# Nanobody edits at the surface of a Knr4/Smi1-like domain

A glycine, the middle one of three in a row, lies in a loop of the site examined here on a Knr4/Smi1-like domain-containing protein from Clostridia. The binder is a nanobody (VHH). No measurements enter this account; every structure and outcome is computed.

Target sequence: MEKWGMFEFNTPYVGEIIEKINDVVLPNDYIEFMKKHNGGQGDIGETWLILYRLEELQEINDDYEIEVFLPGHIIIGSNGGGELYGIDNKGNYFNVPVLIDEDDVAVLGTEIELLPDKINALWE

Starting nanobody: EVQLVESGGGQVETGGSLRLSCQASGSDFSEYGFAWFRQRPGKEREFVATIDPFRDLTTYGSSVKGRFTISRDNAKSTVYLQMNSLKPEDTAVYYCYASYYRKSSWGQGTQVTVSS

Modelled complex:
């Protein structure tokens, strides 16, 4: 779909199959997306979106100490500022502000292809 | 909302250094995430570096990692980009970006030109 706007996709992921980060199993649609486009970045309409490379995820999640501050969640991207995006242990995509509070988590559905639309809908 | 004004751009030779500043005005500076983006000639805007309020964690674009350093000074409400080992490919307009709770602001940009 053309919902990604000016998003510049990375080249395909090359490496060992990664199916899980910490306790979160990666959804099949995310894995298939990353096999074709190992993340990327760009203007998706209302905001900037960074999707980290698959091989970077473990280090990023360790740096945020996400298992401590938001158990059952992992980070897969950001807006380059105060918003983080991720996957929870139920297969949902989500947003949370970088000053992490469980009450601020917004669920963004279960489909990576709809993620730009779901993110844009959060912006005022 | 926050207002952002970049400064420190200019012309420098390959291998040189520059320090960009982004002066933020408005309340809640310490609550914002900040980033630098750049737009190279004929290219789309691209991510350079971010510093967030969560332990001042930093992330860098692969083309600048190891050469650029983002930092912040809460007392001066200022974000910095220290650019070392500059290359002609770093020639761009550099933009400061701030975000908090799904609100964002961009600066007007500052030109950096790296000559060979």
């Amino acid at each position: 779909m053309e919902k990604w706007g000016m998003f510049e996709f990375n080249t395909p992921y090359v490496g060992e199959i990664i199916e899980k980060i910490n306790d979160v199993v990666l959804p099949n649609d995310y894995i298939e997306f990353m096999k074709k486009h190992n993340g990327g970045q760009g203007d998706i309409g209302e905001t900037w979106l960074i999707l980290y490379r698959l091989e970077e995820l473990q280090e990023i999640n360790d740096d945020y100490e996400i298992e401590v501050f938001l158990p059952g969640h992992i980070i897969i991207g950001s807006n380059g500022g105060g918003e983080l995006y991720g996957i929870d242990n139920k297969g949902n995509y989500f947003n949370v502000p970088v000053l992490i509070d469980e009450d601020d988590v917004a669920v963004l559905g279960t489909e990576i292809e709809l993620l730009p639309d779901k993110i844009n809908a959060l912006w005022e | 909302e926050v207002q952002l004004v970049e400064s420190g751009g200019g012309q420098v030779e390959t291998g040189g250094s520059l320090r960009l500043s982004c002066q933020a005005s408005g309340s809640d500076f310490s609550e914002y995430g900040f980033a630098w983006f750049r737009q190279r000639p004929g290219k789309e805007r691209e991510f350079v570096a971010t510093i967030d309020p969560f332990r001042d964690l930093t992330t860098y674009g692969s083309s600048v990692k190891g050469r650029f350093t983002i930092s912040r000074d809460n007392a001066k409400s200022t974000v910095y980009l220290q650019m070392n080992s500059l290359k002609p490919e770093d020639t761009a307009v550099y933009y400061c970006y701030a975000s908090y709770y799904r609100k964002s602001s961009w600066g007007q940009g500052t030109q950096v030109t790296v000559s060979s």

Numbering is sequential along each chain and follows no antibody scheme. Target residues are labeled as such, and all others belong to the binder. Each step edits the baseline, the best design up to that point.

## CDR contacts around the glycine loop

Step 1 makes Y97N in CDR3, where the tyrosine hydrogen-bonds to target N79 and rests on target G80. As modeled, the edit appears to impair binding greatly. N97 holds no steady target contact, and framework F47 loses its backbone hydrogen bond to target Q41. Asparagine can form hydrogen bonds too, but it is probably too short to reach the loop.

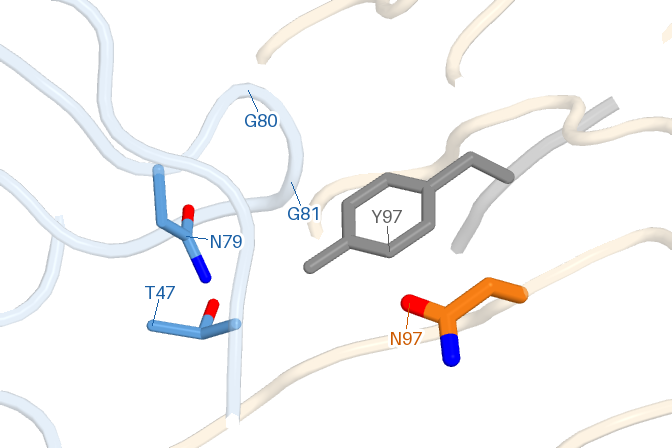
Y97N is shown with target T47, N79, G80 and G81, with the old side chain in gray, the new one in orange and target residues in blue. Dashes in these pictures mark polar contacts in a single prediction; a bond that most other predictions lack is treated as absent in the text.

Step 2 combines F54Y in CDR2 with K103R in CDR3. F54 lies against target Y64 and F69, while K103 only grazes target W123 and E124. The variant is predicted to bind worse than the baseline. Y54 moves onto target L99, P53 loses contact with that leucine, and the salt bridge from R55 to target E65 breaks. R103 remains peripheral, so the CDR2 rearrangement is the likelier cause, although the edits are not separated here.

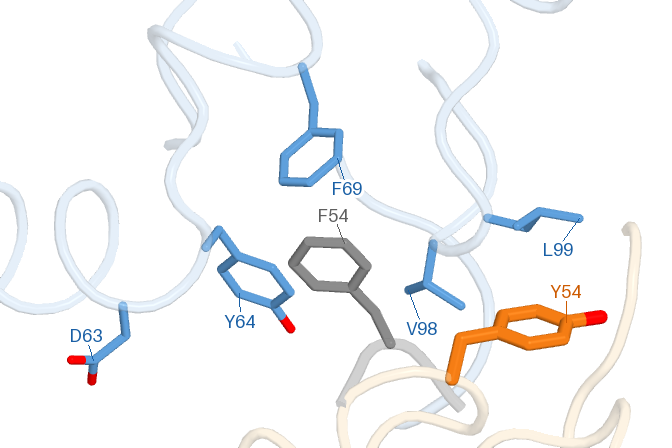
F54Y is shown with target D63, Y64, F69, V98 and L99.

Step 3 pairs F54D with Y101N. F54 again starts on target Y64 and F69; Y101, in CDR3, contacts target P97 and makes a backbone hydrogen bond to target E83. Predicted affinity is similar to that of the baseline, which is retained. D54 settles on target L99, and N101 only brushes target E83. New hydrogen bonds from Y97 and S99 to the backbone of target N79 and G81 may offset the lost aromatic contacts.

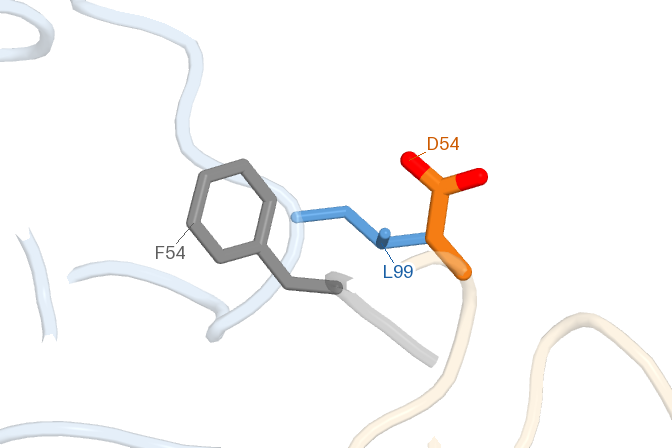
F54D is shown beside target L99, with the old binder laid onto the new pose.

Step 4 introduces G33Q in CDR1 together with Y101R. G33 lightly touches target G81 and G82, and Y101 engages target E83 and P97. With both in place, the binder is predicted to fall far below the baseline. The complex cannot be modeled reliably, so no new contacts can be assigned. Crowding of the glycine loop by glutamine is one possibility, but either edit could be responsible.

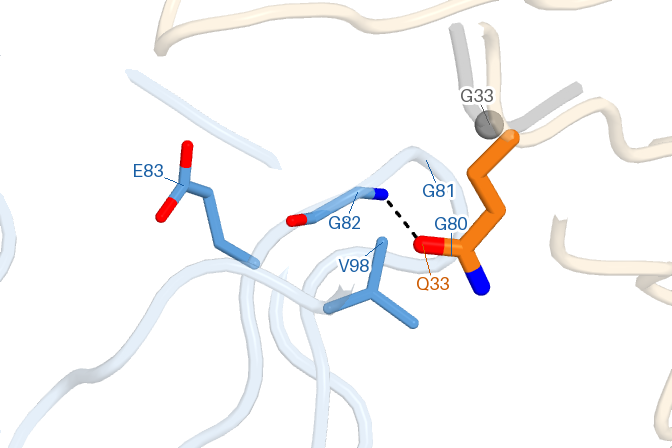
G33Q is shown with target G80, G81, G82, E83 and V98.

## CDR2 and the surface around target Y64 and L99

Step 5 applies F54Y and L57P, both in CDR2. F54 contacts target Y64 and F69, and L57 lies on the target's helical residues D63 and Y64. The expectation is that this pair strengthens binding, and it becomes the baseline. P57 keeps the helix contacts and Y54 shifts to target L99. D52 gains contact with target G81 and a hydrogen bond to the backbone of target G82, while T59 meets target I60. Proline restricts the backbone and may settle CDR2 into a better fit, though L57P is not tested alone.

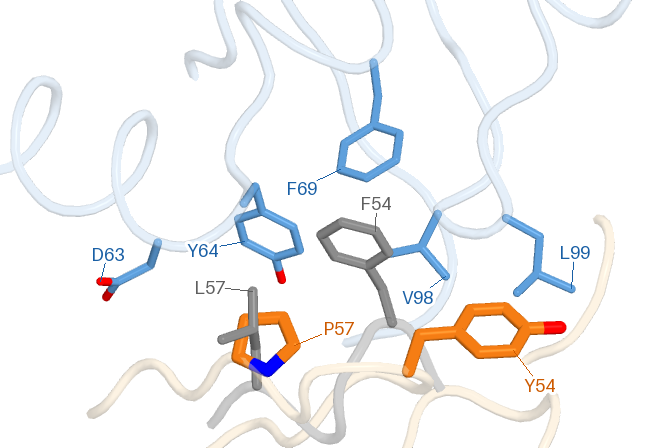
F54Y and L57P are shown with target D63, Y64, F69, V98 and L99.

Step 6 makes Y54G and P57I, replacing the ring on target L99 and the proline on target D63 and Y64. Computationally, this binder compares unfavorably with the baseline. I57 preserves the helix contacts, but G54 scarcely reaches target L99, and T50 loses its hydrogen bond to the backbone of target G80. Adding a glycine while removing a proline plausibly loosens the loop.

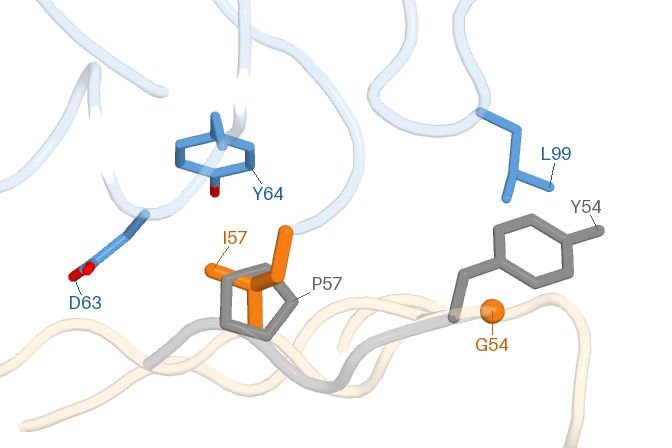
P57I and Y54G are shown with target D63, Y64 and L99.

Step 7 tests P53L, at a CDR2 proline that sits against target V98 and L99. In the model, the edit appears to impair binding severely. L53 keeps only target L99, P57 loses target D63, and framework R45 and F47 lose their contacts with target W48 and Q41, respectively. The larger side chain may displace the binder, even though its hydrophobic character suits this patch.

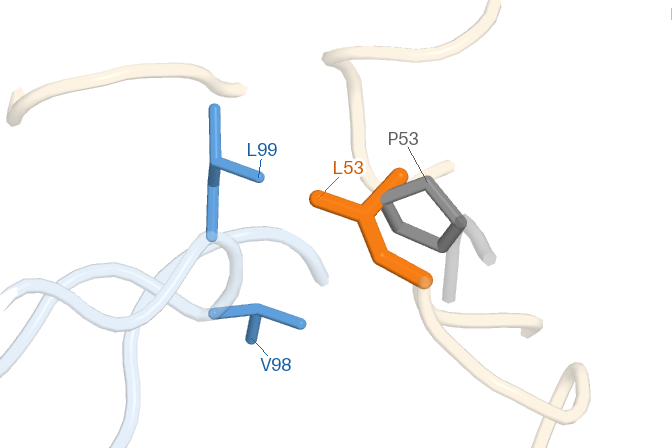
P53L is shown with target V98 and L99.

Step 8 joins P53A to the CDR3 edit Y100F. Both original residues contact target L99, and P53 also meets target V98. The variant is predicted to bind about as well as the baseline and is not carried forward. A53 only skims target V98, F100 only skims target E83, and Y97 gains a hydrogen bond to the backbone of target N79. Position 53 seems to accept a small residue more readily than leucine, at least alongside Y100F.

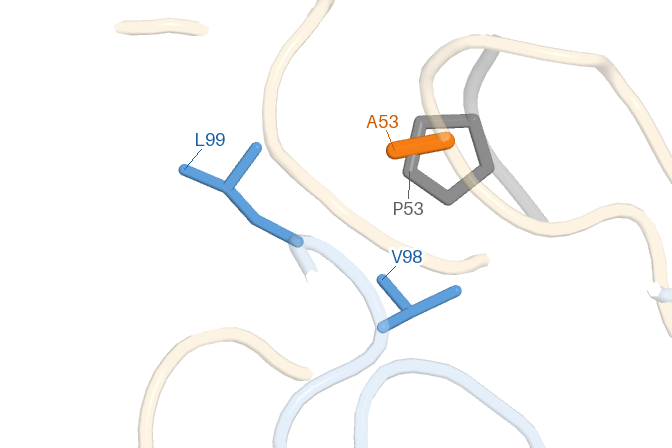
P53A is shown with target V98 and L99.

Step 9 makes Y54D, replacing the tyrosine that leans on target L99. Predicted affinity is far lower than the baseline's. D54 hardly touches that leucine, and T50 and D52 lose their packing on target G80 and G81. A carboxylate is probably a poor partner for this nonpolar surface. However, aspartate is tolerated in step 3, alongside L57 and N101, so its cost appears to depend on the surrounding sequence.

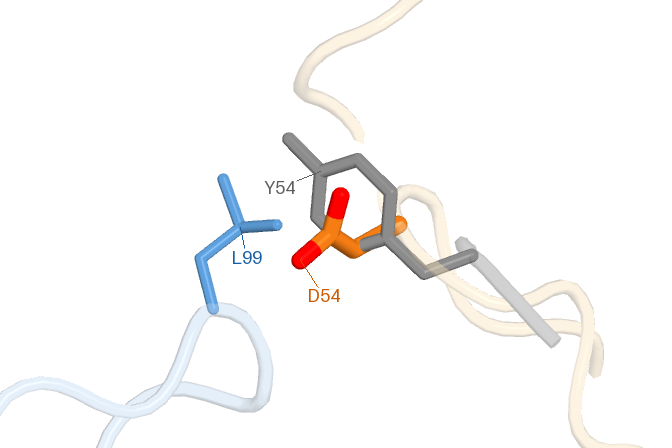
Y54D is shown beside target L99.

## CDR3 near target W123, and CDR1 at the glycine loop

Step 10 tests K103R alone, at a lysine in marginal contact with target W123. With arginine in place, the binder is predicted to match the baseline, and the edit is not kept. R103 is equally marginal, and T59 loses contact with target I60. Exchanging one positive residue for another probably matters little at this edge, which also suggests that F54Y drives the loss in step 2.

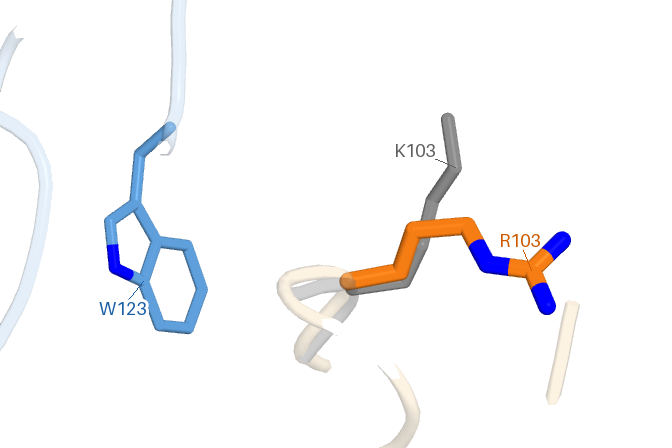
K103R is shown beside target W123.

Step 11 combines G33P with R102K. G33 skirts target G81 and G82. R102, in CDR3, forms a salt bridge and a backbone hydrogen bond with target E83, hydrogen-bonds to target N95, and lies against target L122 and W123. The pair is expected to weaken binding greatly. K102 retains the salt bridge and both hydrophobic partners but neither hydrogen bond. P33 presses on target G81, G82 and V98, while D52 loses its hold on those glycines. Both crowding and the loss of arginine's hydrogen bonds could contribute.

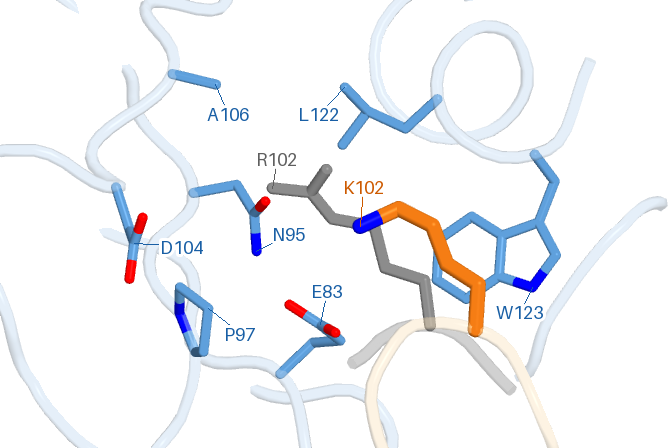
R102K is shown with target residues including E83, N95, L122 and W123.

Step 12 makes G33A and Y54S, at the glycine beside target G81 and G82 and the tyrosine on target L99. Computed binding is less favorable than the baseline's. A33 contacts target G81, S54 has no stable partner, and D52 loses its hydrogen bond to target Y64. The added methyl group may disturb the fit at the glycine loop, or the missing ring may leave CDR2 less supported.

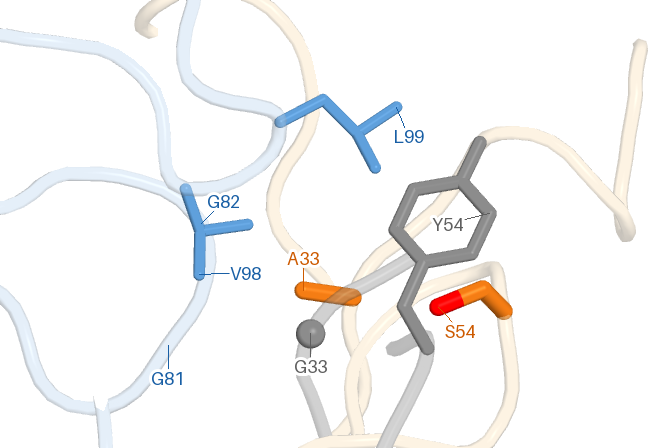
G33A and Y54S are shown with target G81, G82, V98 and L99.

## The rim at target L99 and the acidic helix

Step 13 introduces Y100E, where the tyrosine rests on target L99. The modeled edit appears to impair binding sharply. E100 makes no lasting contact, Y101 loses target L99, and T50 and D52 lose packing on the glycine loop. Negative charge likely suits neither the leucine nor the nearby target E83.

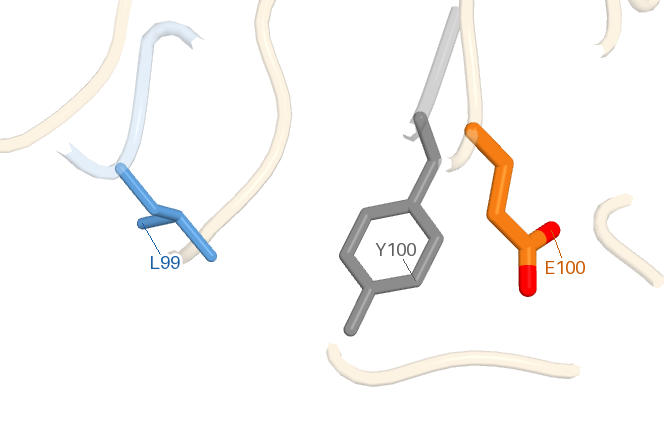
Y100E is shown beside target L99.

Step 14 introduces Y100L, replacing the same tyrosine on target L99. The variant is predicted to bind better and becomes the baseline, which now carries F54Y, L57P and Y100L. L100 only grazes target L99, so its contacts do not explain the gain. A compact nonpolar side chain may simply be easier to accommodate here.

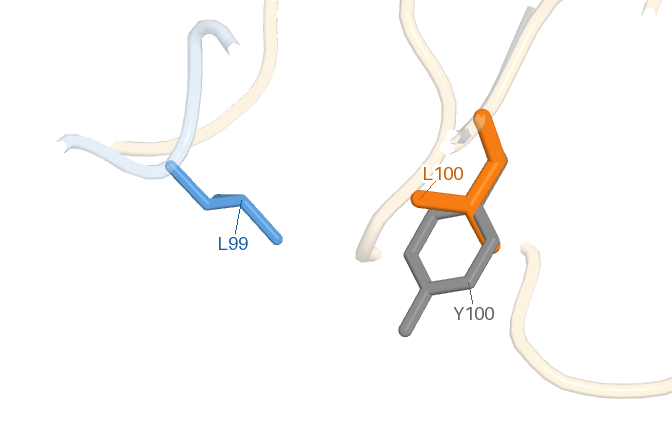
Y100L is shown beside target L99.

Step 15 pairs R55N with P57R in CDR2. R55 forms a salt bridge with target E65, and P57 contacts target D63 and Y64. Predicted affinity is far below the baseline's. R57 keeps those contacts and adds a salt bridge to target D63, but N55 only brushes that aspartate, and D52 lets go of target G81 and G82. The new ion pair apparently cannot make up for losing the old one together with the glycine loop contacts.

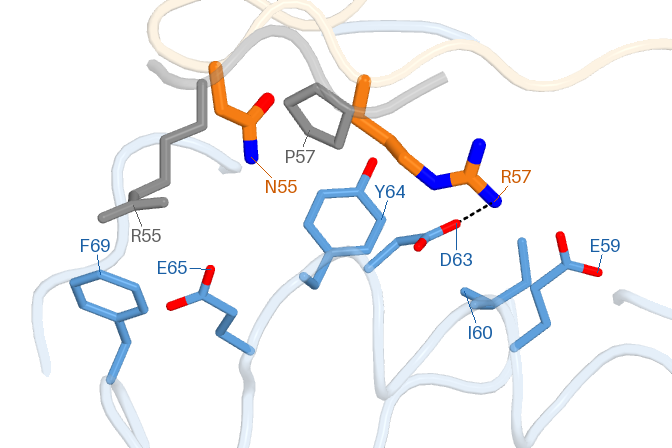
P57R and R55N are shown with target residues including D63, Y64 and E65.

## Hydrogen bonds along target N79 to E83

Step 16 applies G33S and Y97F. G33 borders target G81 and G82, and Y97 hydrogen-bonds to target N79. With these edits in place, the binder is predicted to underperform the baseline by a wide margin. S33 contacts target G81 and hydrogen-bonds to the backbone of target G82, while D52 loses target G81. F97, lacking the hydroxyl, only skims the loop. The lost bond to target N79 is a plausible cause, in keeping with step 1, but serine may share the responsibility.

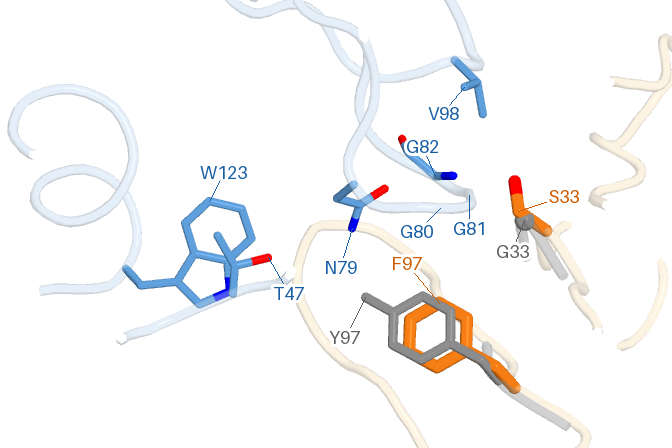
Y97F and G33S are shown with target residues including N79, G80, G81 and G82.

Step 17 combines L100S with R102Y. L100 lightly touches target L99, whereas R102 engages target E83, N95, L122 and W123. Computationally, the variant compares very unfavorably with the baseline. Y102 nevertheless keeps all four partners and both hydrogen bonds, and S100 grazes target E83, so these contacts offer little explanation. Loss of positive charge near target E83, or of nonpolar character at position 100, may matter.

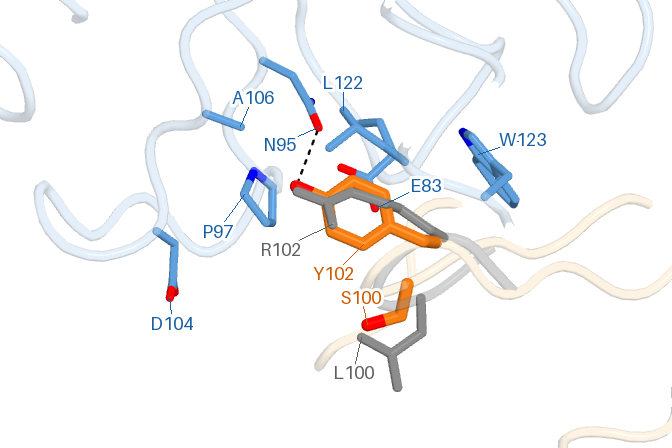
R102Y and L100S are shown with target residues including E83, N95, L122 and W123.

Step 18 makes R102G and S104A in CDR3. R102 spans target E83, N95, L122 and W123, while S104 just reaches that tryptophan. In the model, the pair appears to impair binding greatly. No dependable bound arrangement emerges. Removal of the well-connected arginine is the more likely cause, although neither edit is isolated.

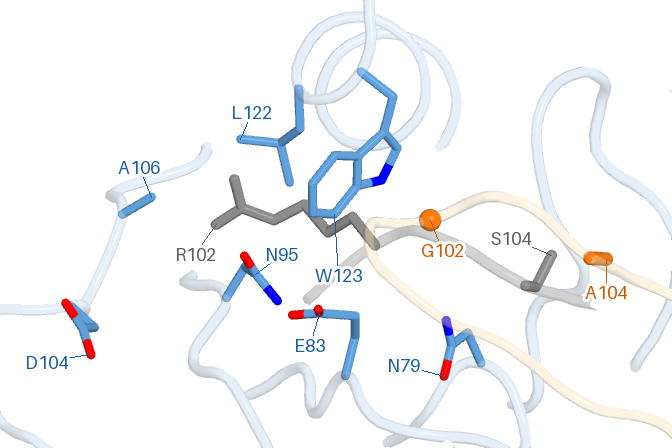
R102G and S104A are shown with target residues including E83, N95, L122 and W123.

Step 19 tests D52I in CDR2. The aspartate hydrogen-bonds to target Y64 and the backbone of target G82, and fits against target Y64, G81 and V98. The variant is predicted to bind far worse. I52 still contacts target Y64 and V98 but forms neither hydrogen bond. This position probably needs a polar acceptor that links the target's helix to its glycine loop, a role isoleucine cannot fill.

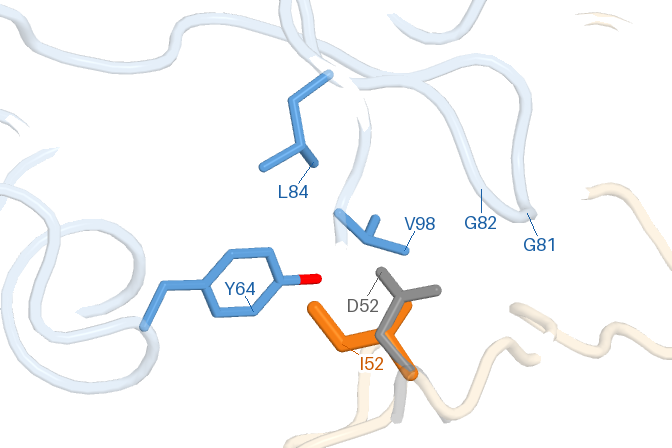
D52I is shown with target Y64, G81, G82, L84 and V98.

## The whole interface

The best design is that of step 14, carrying F54Y, L57P and Y100L. It is predicted to bind far better than the starting nanobody, and its interface is modeled with confidence. In this complex, Y54 lies against target F69.

Final nanobody: EVQLVESGGGQVETGGSLRLSCQASGSDFSEYGFAWFRQRPGKEREFVATIDPYRDPTTYGSSVKGRFTISRDNAKSTVYLQMNSLKPEDTAVYYCYASLYRKSSWGQGTQVTVSS

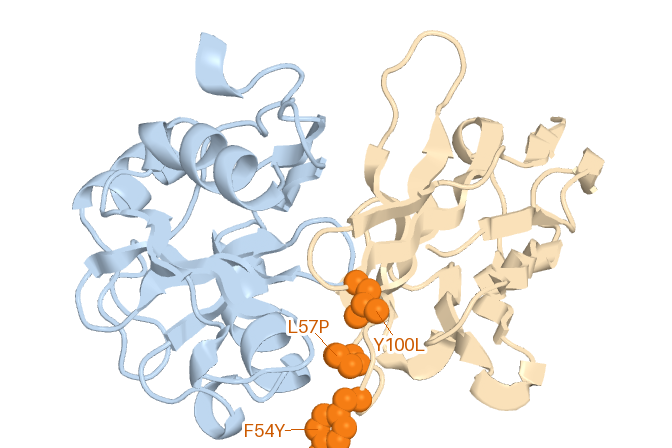
The final complex is shown with the target in pale blue, the binder in pale orange and the side chains that differ from the start as orange spheres.

The predictions favor a binder that hydrogen-bonds along target N79 to E83 through T50, D52, Y97, S99 and the backbone of Y101 and R102. Single edits support aspartate at 52 and tyrosine at 97 most directly. Arginine at 102, which also reaches target N95, L122 and W123, and glycine at 33 appear preferred, though both are changed only in paired edits. Framework F37, R45 and F47 cover target W48 and I50 and remain untested.

Around this core, the predictions favor a compact residue at 53, tyrosine at 54 together with proline at 57, and leucine at 100, with more tentative support for arginine at 55 opposite target E65. Position 103 accepts lysine or arginine. They disfavor added bulk at 33 or 53, a nonpolar residue at 52, and negative charge at 100 or, once P57 is present, at 54. Additional contacts offer no predicted benefit in the variants that also loosen the hold of T50 and D52 on the target's glycine loop.